An arginine in the C-terminal tail of the target, a ChrR-like cupin domain-containing protein from unclassified Candidatus Rokubacteria, meets the starting minibinder in several ways at once: through salt bridges, aromatic packing and a backbone hydrogen bond.

Target sequence: MTDTPPSLFVDVAGRPWQERRPGIHWKVLWEEGDRRAVLMRYAPGAAIPRHRHLGDEQIFVLEGSVTDDTGTCTRGNYARRPPGCVHAVVSPGGALVLAIMTGGTEPVETVARDARHR

Starting binder, 65 residues: MDEIERLVRRILREYYSDDDYRFDYLRAGDTLYVFVYPRDGSEYDAPYLVFRLDDPRTVYLFPPR

Modelled complex:
């Protein structure tokens, strides 16, 4: 029993916010290899450009909402981004979100449209 | 090219003086979010435009310039 890993307890208020992109901050709650849990804060109007998830992402919305191409996840609800999911995300009213993820993301350049015709 | 893409291109031509960029967009209800990328840029955090489909003359830039 003495060699079993203990529970991890995190003082979230004591962790610093780190800016990830304009209008989006997060706190890393824990991280092991390519897995992590973060608390994400979206300012009103903040967005994440289109990207592909390389691993799984699970989110739970604590305040506000986040919207992608296929739906909106509001306070008290859950959404899952399976590996290979491609989307852009916006938060018109802002949000506070717990995210648990494996792997990272990569930009999806093939969906961007050229301003020049054809 | 669908009707929303045509609208986005029309708005972008009014906002940008050249065509040296790429773009993407996401529709959430009546609100349209347009992501603009420099053609040769490596900027992942490019600014984006927000407008409403029922009043496309209302355009916002996020983050502000």
């Amino acid at each position: 029993m003495t060699d079993t890993p203990p529970s991890l307890f995190v003082d979230v208020a004591g962790r610093p916010w780190q800016e990830r992109r304009p209008g989006i901050h997060w706190k890393v709650l824990w991280e092991e290899g390519d897995r992590r849990a973060v608390l994400m804060r979206y300012a009103p109007g903040a967005a994440i450009p289109r990207h592909r998830h390389l691993g799984d992402e699970q989110i739970f919305v604590l305040e506000g909402s986040v919207t992608d191409d296929t739906g909106t996840c509001t306070r008290g609800n859950y959404a899952r981004r399976p590996p290979g999911c491609v989307h852009a995300v916006v938060s018109p009213g802002g949000a506070l979100v717990l995210a648990i993820m494996t792997g990272g993301t990569e930009p999806v350049e093939t969906v961007a449209r050229d301003a020049r015709h054809r | 090219m669908d009707e929303i893409e045509r609208l986005v291109r029309r708005i972008l031509r009014e906002y940008y003086s050249d065509d040296d960029y790429r773009f993407d967009y996401l529709r959430a209800g009546d609100t349209l979010y347009v992501f603009v990328y420099p053609r040769d840029g490596s900027e992942y955090d490019a600014p984006y435009l927000v407008f409403r489909l029922d009043d496309p003359r209302t355009v916002y830039l996020f983050p502000p310039r």

That arginine is target R113. The binder's helix and first strand hold the tail around it, while its sheet covers the target surface near A47 and V90. All structures and outcomes here come from computed predictions of the interface, not from measurements. Each variant is made from the parent, the best design so far.

## Variant 1

Does R13->Y/Y48->W make the binder bind better? No, predicted binding stays about the same, and the parent is kept. Binder Y48 rests on target A47 and hydrogen-bonds to the backbone of G45 and A47. Tryptophan gives up those bonds but also covers target A46, which may compensate. Position 13 makes no lasting contact either way.

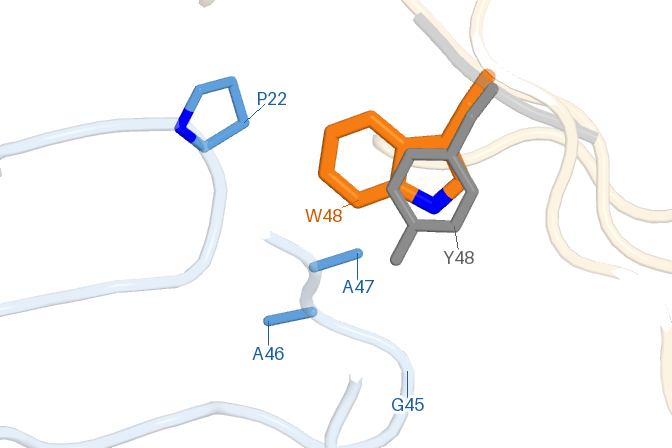
Y48->W beside target P22, G45, A46 and A47, with the old side chain gray, the new one orange and target residues blue. Dashes in these pictures mark polar contacts in a single prediction; the text goes by what most predictions agree on, which may be fewer bonds.

## Variant 2

If Y44->E/Y48->I were the only difference from the parent, would binding remain the same? No, it is predicted to decrease. The variant has no reliable pose, so its contacts cannot explain why. Isoleucine lacks the hydroxyl that suits binder Y48 to the target backbone, a plausible cost, whereas binder Y44 only grazes target R21 and P49.

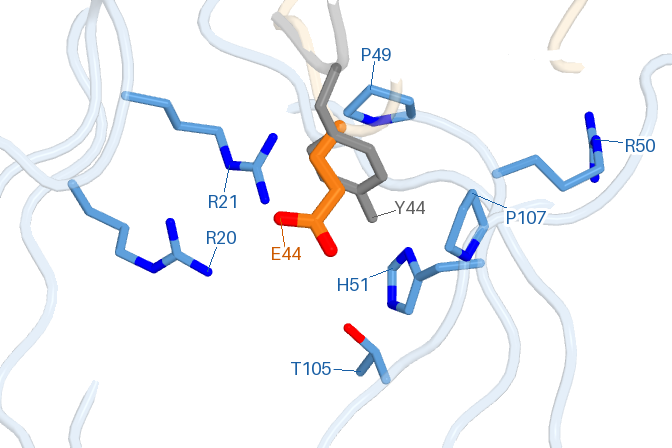
Y44->E with target R21, P49, H51 and P107.

## Variant 3

Which binds more tightly, F23->Y/Y33->F or the parent? The variant, by prediction, and it becomes the parent. Binder Y23 keeps the phenylalanine's backbone bond to target R113 and its packing against R113 and A115. Binder F33 extends its contact from target V90 to G45, A47 and P92. Shedding the hydroxyl may let the ring settle into this largely nonpolar patch.

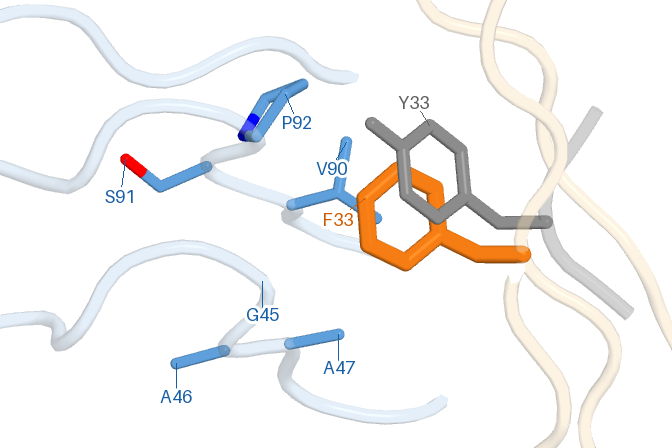
Y33->F with target G45, A47, V90 and P92.

## Variant 4

Is E5->Q/Y23->H/R39->H worth pursuing? No, it is predicted to bind worse. All three changes remove contacts with the tail. Binder Q5 loses the salt bridge to target R113, H23 loses the backbone bond and packing there, and H39 loses the salt bridge to target D114. Their separate costs are unknown.

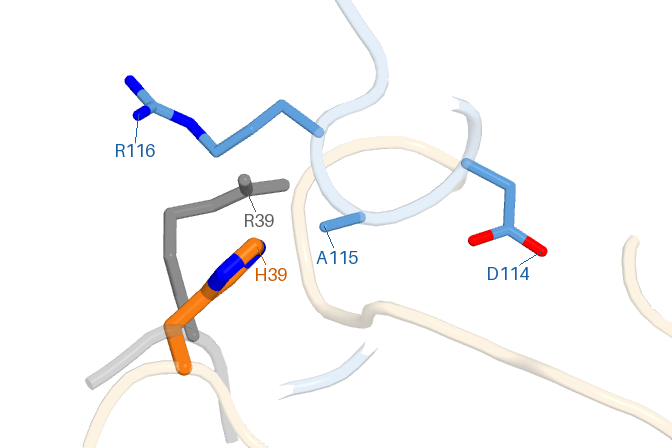
R39->H with target D114, A115 and R116.

## Variant 5

Does R9->K/D24->L/L26->F improve binding? No, modelled binding is worse. Leucine cannot replace the salt bridges from binder D24 to target R50 and R113, and K9 drops the arginine's hydrogen bonds to the backbone of target A115 and H117. Binder F26 keeps most of the leucine's partners, so the polar losses seem the likelier cause.

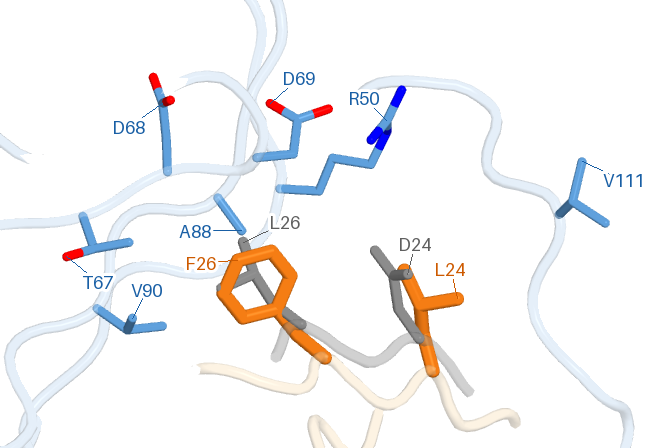
L26->F and D24->L with target R50, D68, D69, V90 and V111.

## Variant 6

With only R22->N/R27->H/A28->L changed, would binding hold steady? No, it is predicted to fall sharply, and no dependable pose emerges. In the parent, binder R22 bonds to the backbone of target E109, R27 brushes target T67, and A28 sits against target T67 and P92. Lost reach at 22 or crowding at 28 are possibilities only.

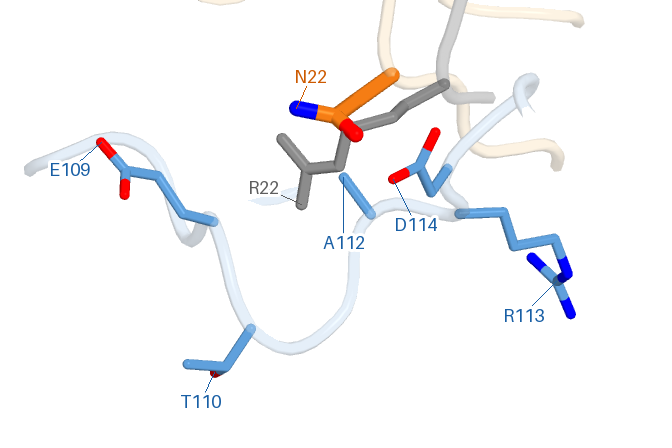
R22->N with target E109, A112 and R113.

## Variant 7

Compare Y21->N/L26->K/R39->E with the parent: which binds more tightly? The parent, by a wide predicted margin. Binder K26 gains a salt bridge to target D69 but brings charge beside nonpolar A88 and V90. Binder N21 keeps its backbone bond to target A115 without the ring's packing, and E39 loses the pairing with target D114. The new salt bridge apparently cannot offset the rest.

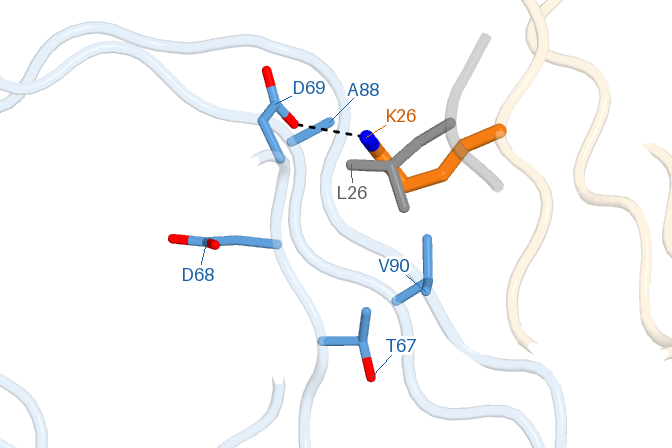
L26->K with target D68, D69, A88 and V90.

## Variant 8

Is E5->K/D24->E/Y44->P worth taking further? No, computed binding is worse, and the pose shifts. Target R113 loses its salt bridges from binder positions 5 and 24, although E24 still reaches target R50. Proline, which has no backbone NH, loses binder Y44's backbone bond to target R21, along with its packing against H51 and P107.

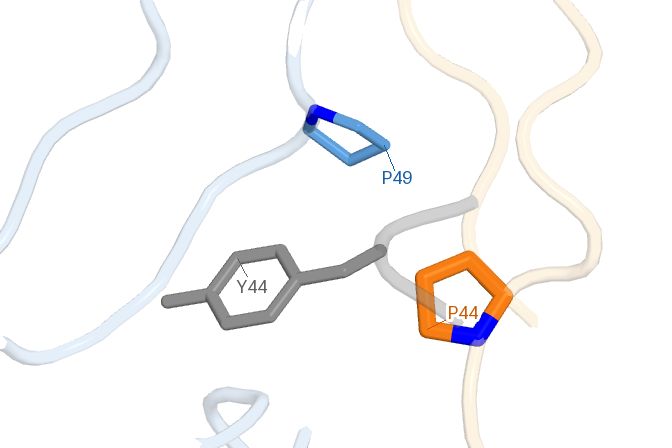
Y44->P near target P49, with the old binder laid onto the new pose.

## Variant 9

Does F35->W/E43->L/Y60->R help the binder bind? Yes, predicted binding goes up, and all three changes carry forward. Binder W35 stays on target A47, P49 and A88 and trades I48 for V90. Positions 43 and 60 have no stable contact before or after, so the broader ring is the likeliest contributor, though not tested alone. Binder D19 and D20 also gain salt bridges to target R116.

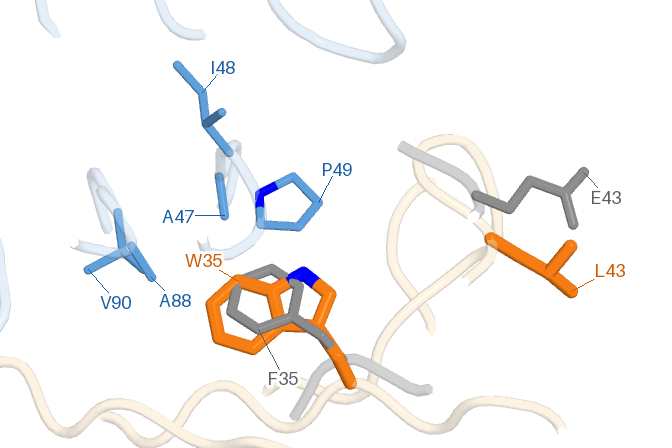
F35->W and E43->L with target A47, I48, P49, A88 and V90.

## Variant 10

If Y21->F/Y44->E/F62->I were the only difference, would binding remain the same? No, it is predicted to increase, making this the new parent. Binder F21 preserves the contacts with target A115, and E44 keeps the backbone bond to target R21 while leaving P107. Binder position 62 moves from target G23, G45 and A46 onto P22, and binder R65 gains contact with target E19 and P22, perhaps securing this edge. Tolerance of E44 here points toward Y48->I as the trouble in variant 2.

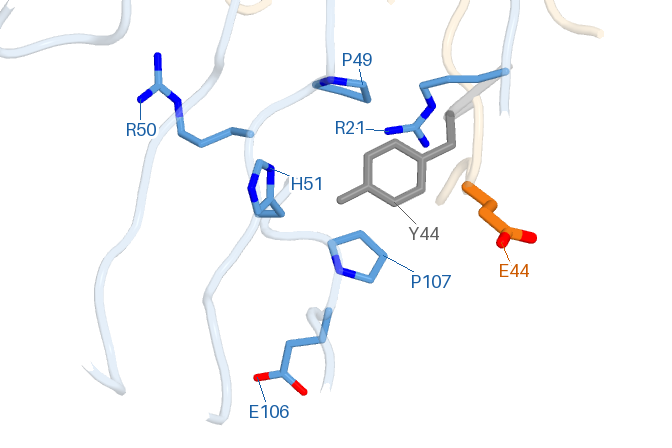
Y44->E with target R21, P49, H51 and P107.

## Variant 11

Which holds the target more tightly, T31->E/I62->L or the parent? The parent is predicted to, by far. Binder E31 nearly loses the threonine's contact with target P92, and L62 lies against target G45 instead of P22. Binder R65 also stops packing against target E19. Either the added charge or the altered branching could be responsible.

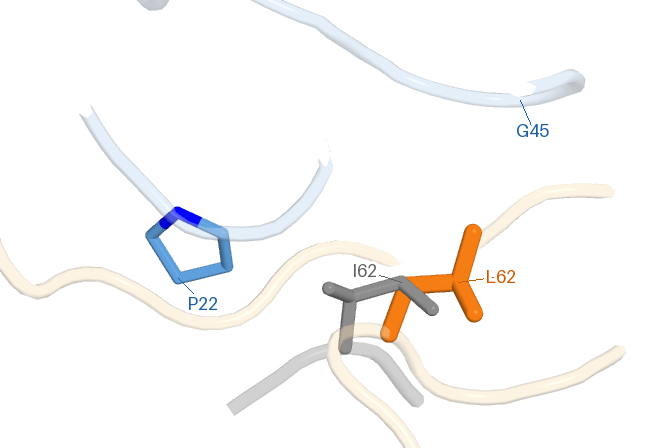
I62->L with target P22 and G45.

## Variant 12

Is I11->V/A46->P worth pursuing for binding? Yes, it is predicted to bind better, and both changes are kept. Binder A46 only skims target P49, whereas proline packs against it and may also stiffen the binder's loop. Position 11, in the helix, has no regular target contact with either side chain.

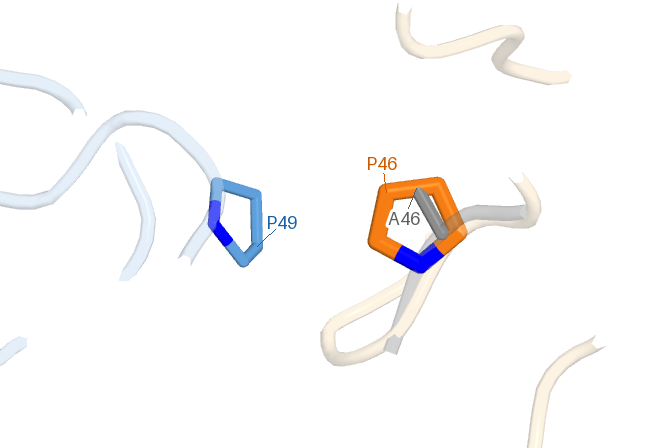
Binder A46->P with target P49.

## Variant 13

Does Y23->L/D24->Q/Y25->W strengthen binding? No, predicted binding is far worse. These neighbors on the binder's first strand all engage target R113 in the parent, and none does afterward. Binder L23 loses the backbone bond and packing, neutral Q24 touches target R50 and T110 without salt bridges, and W25 finds no steady partner.

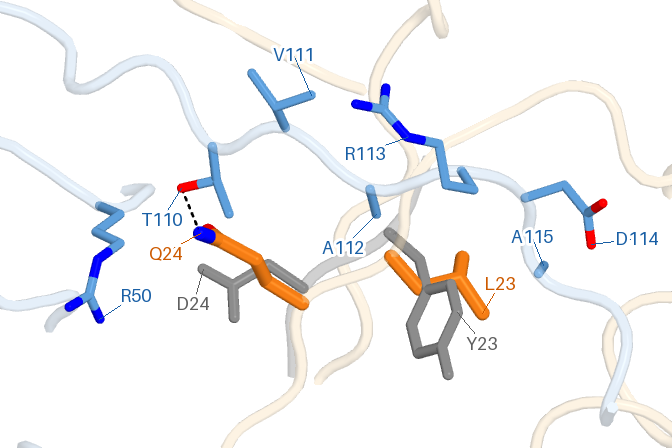
Y23->L and D24->Q with target R50, T110, R113 and A115.

## Variant 14

Would Y25->G/E44->Y/P63->F alone leave binding unchanged? No, it is expected to decrease. Glycine removes the ring that binder Y25 lays against target R113 and may loosen the strand. Binder Y44 regains target P107, apparently too little to compensate, while position 63 remains at the fringe of target P22.

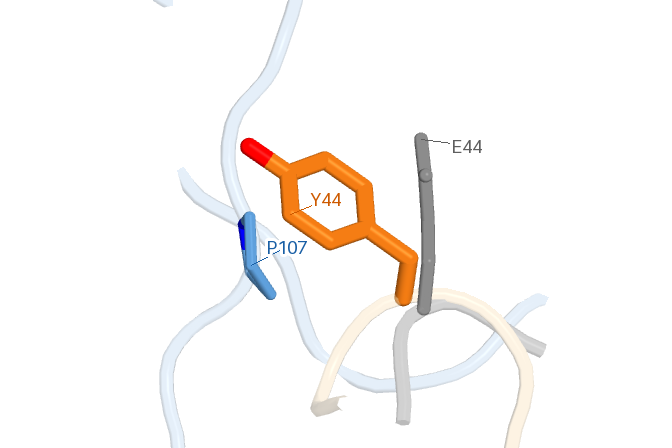
E44->Y with target P107.

## Variant 15

Set F21->M/R22->N/R39->Y beside the parent: which binds more tightly? The parent, according to the prediction. Binder M21 loses both the backbone bond and the packing at target A115, N22 no longer reaches the backbone of target E109, and Y39 has no charge to pair with target D114. Together these losses suggest a more loosely held tail.

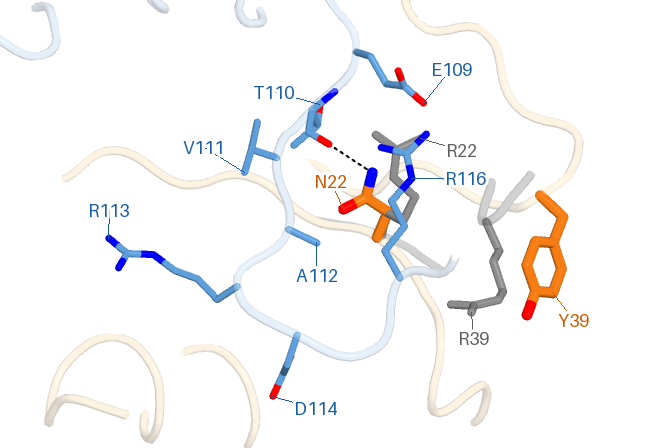
R22->N and R39->Y with target E109, A112, D114 and R116.

## Variant 16

Is R9->P/Y48->W worth following up? No, it is predicted to bind far worse. Proline removes binder R9's hydrogen bonds to target A115 and H117 and probably distorts the helix. Binder W48 covers target P22, A46 and A47 and retains a bond to G45. Since W48 is tolerated in variant 1, proline is the stronger suspect.

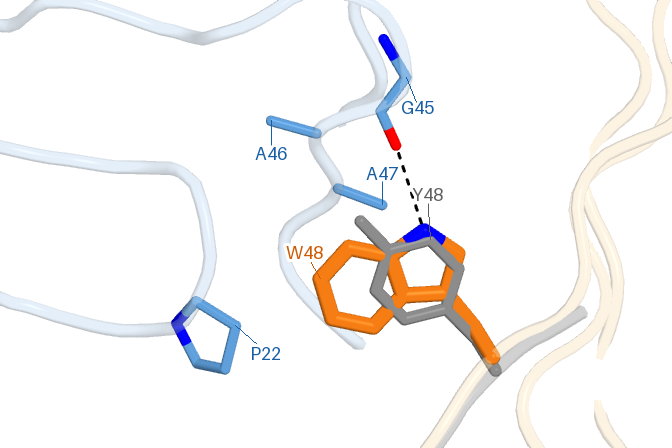
Y48->W with target P22, G45, A46 and A47.

## Variant 17

Does E5->K/A28->L make binding better? No, computed binding drops steeply. Binder K5 replaces an acidic partner of target R113 with a like charge, and binder R9 trades its backbone bonds to the tail for a salt bridge with target D114. Binder L28 still touches target T67 and P92, but it also appears in variant 6, so its bulk may contribute.

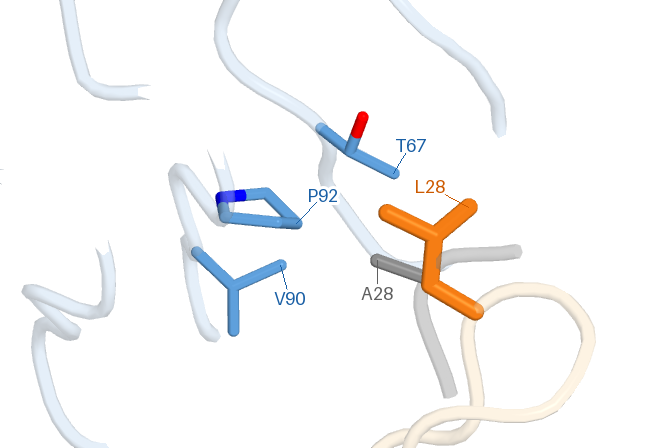
A28->L with target T67, V90 and P92.

## Variant 18

If R22->Q/V50->H/I62->R were the only difference, would binding stay the same? No, it is predicted to decrease. Binder Q22 still lies against target A112 and R113 but loses the bond to E109. Binder R62 exchanges packing at target P22 for a bond to the backbone of P44, and binder R65 lets go of target E19. Closer contact between binder H50 and target G45 seems not to make up for this.

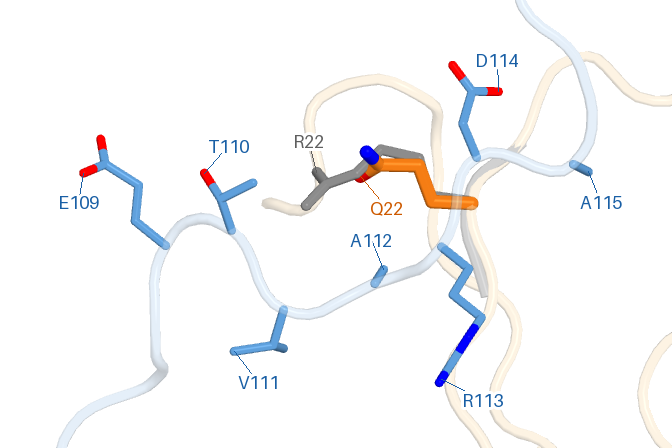
R22->Q with target E109, A112 and R113.

## What the target favors

The best design is variant 12, which accumulates the changes of variants 3, 9, 10 and 12. It is predicted to bind far better than the start, with a confidently modelled interface.

Final binder: MDEIERLVRRVLREYYSDDDFRYDYLRAGDTLFVWVYPRDGSLEDPPYLVFRLDDPRTVRLIPPR

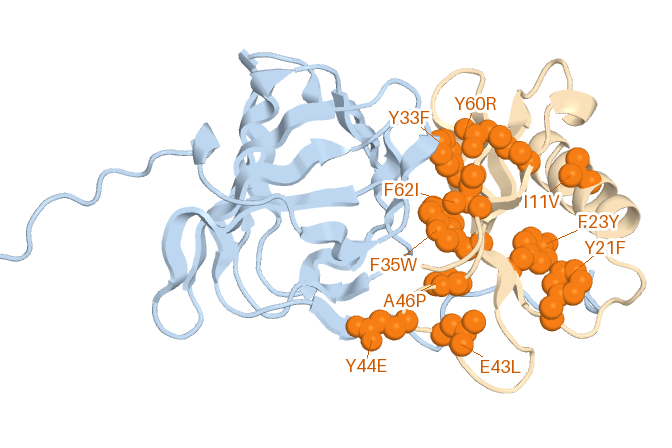
The final complex, with the target pale blue, the binder pale orange and side chains that differ from the start as orange spheres.

Because every variant combines changes, preferences at single positions are inferences. Along the tail, the predictions favor surrounding target R113 with acids at binder positions 5 and 24 and aromatic rings at 23 and 25. They also favor a ring at 21 against target A115, and arginines at 9, 22 and 39, long enough to reach the tail's backbone or target D114.

On the target's folded body, they favor closely fitted, mostly nonpolar side chains: binder L26, F33 and W35 over the patch around target A47, A88 and V90, and small A28 and T31 beside target P92. Binder P46 suits target P49, binder I62 suits target P22, and binder Y48 offers hydrogen bonds to the target backbone.

The predictions argue against neutralizing or reversing the charges that hold the tail, stripping away its aromatic partners, putting proline at helix position 9, enlarging position 28, or adding charge at 26, 31 or 62.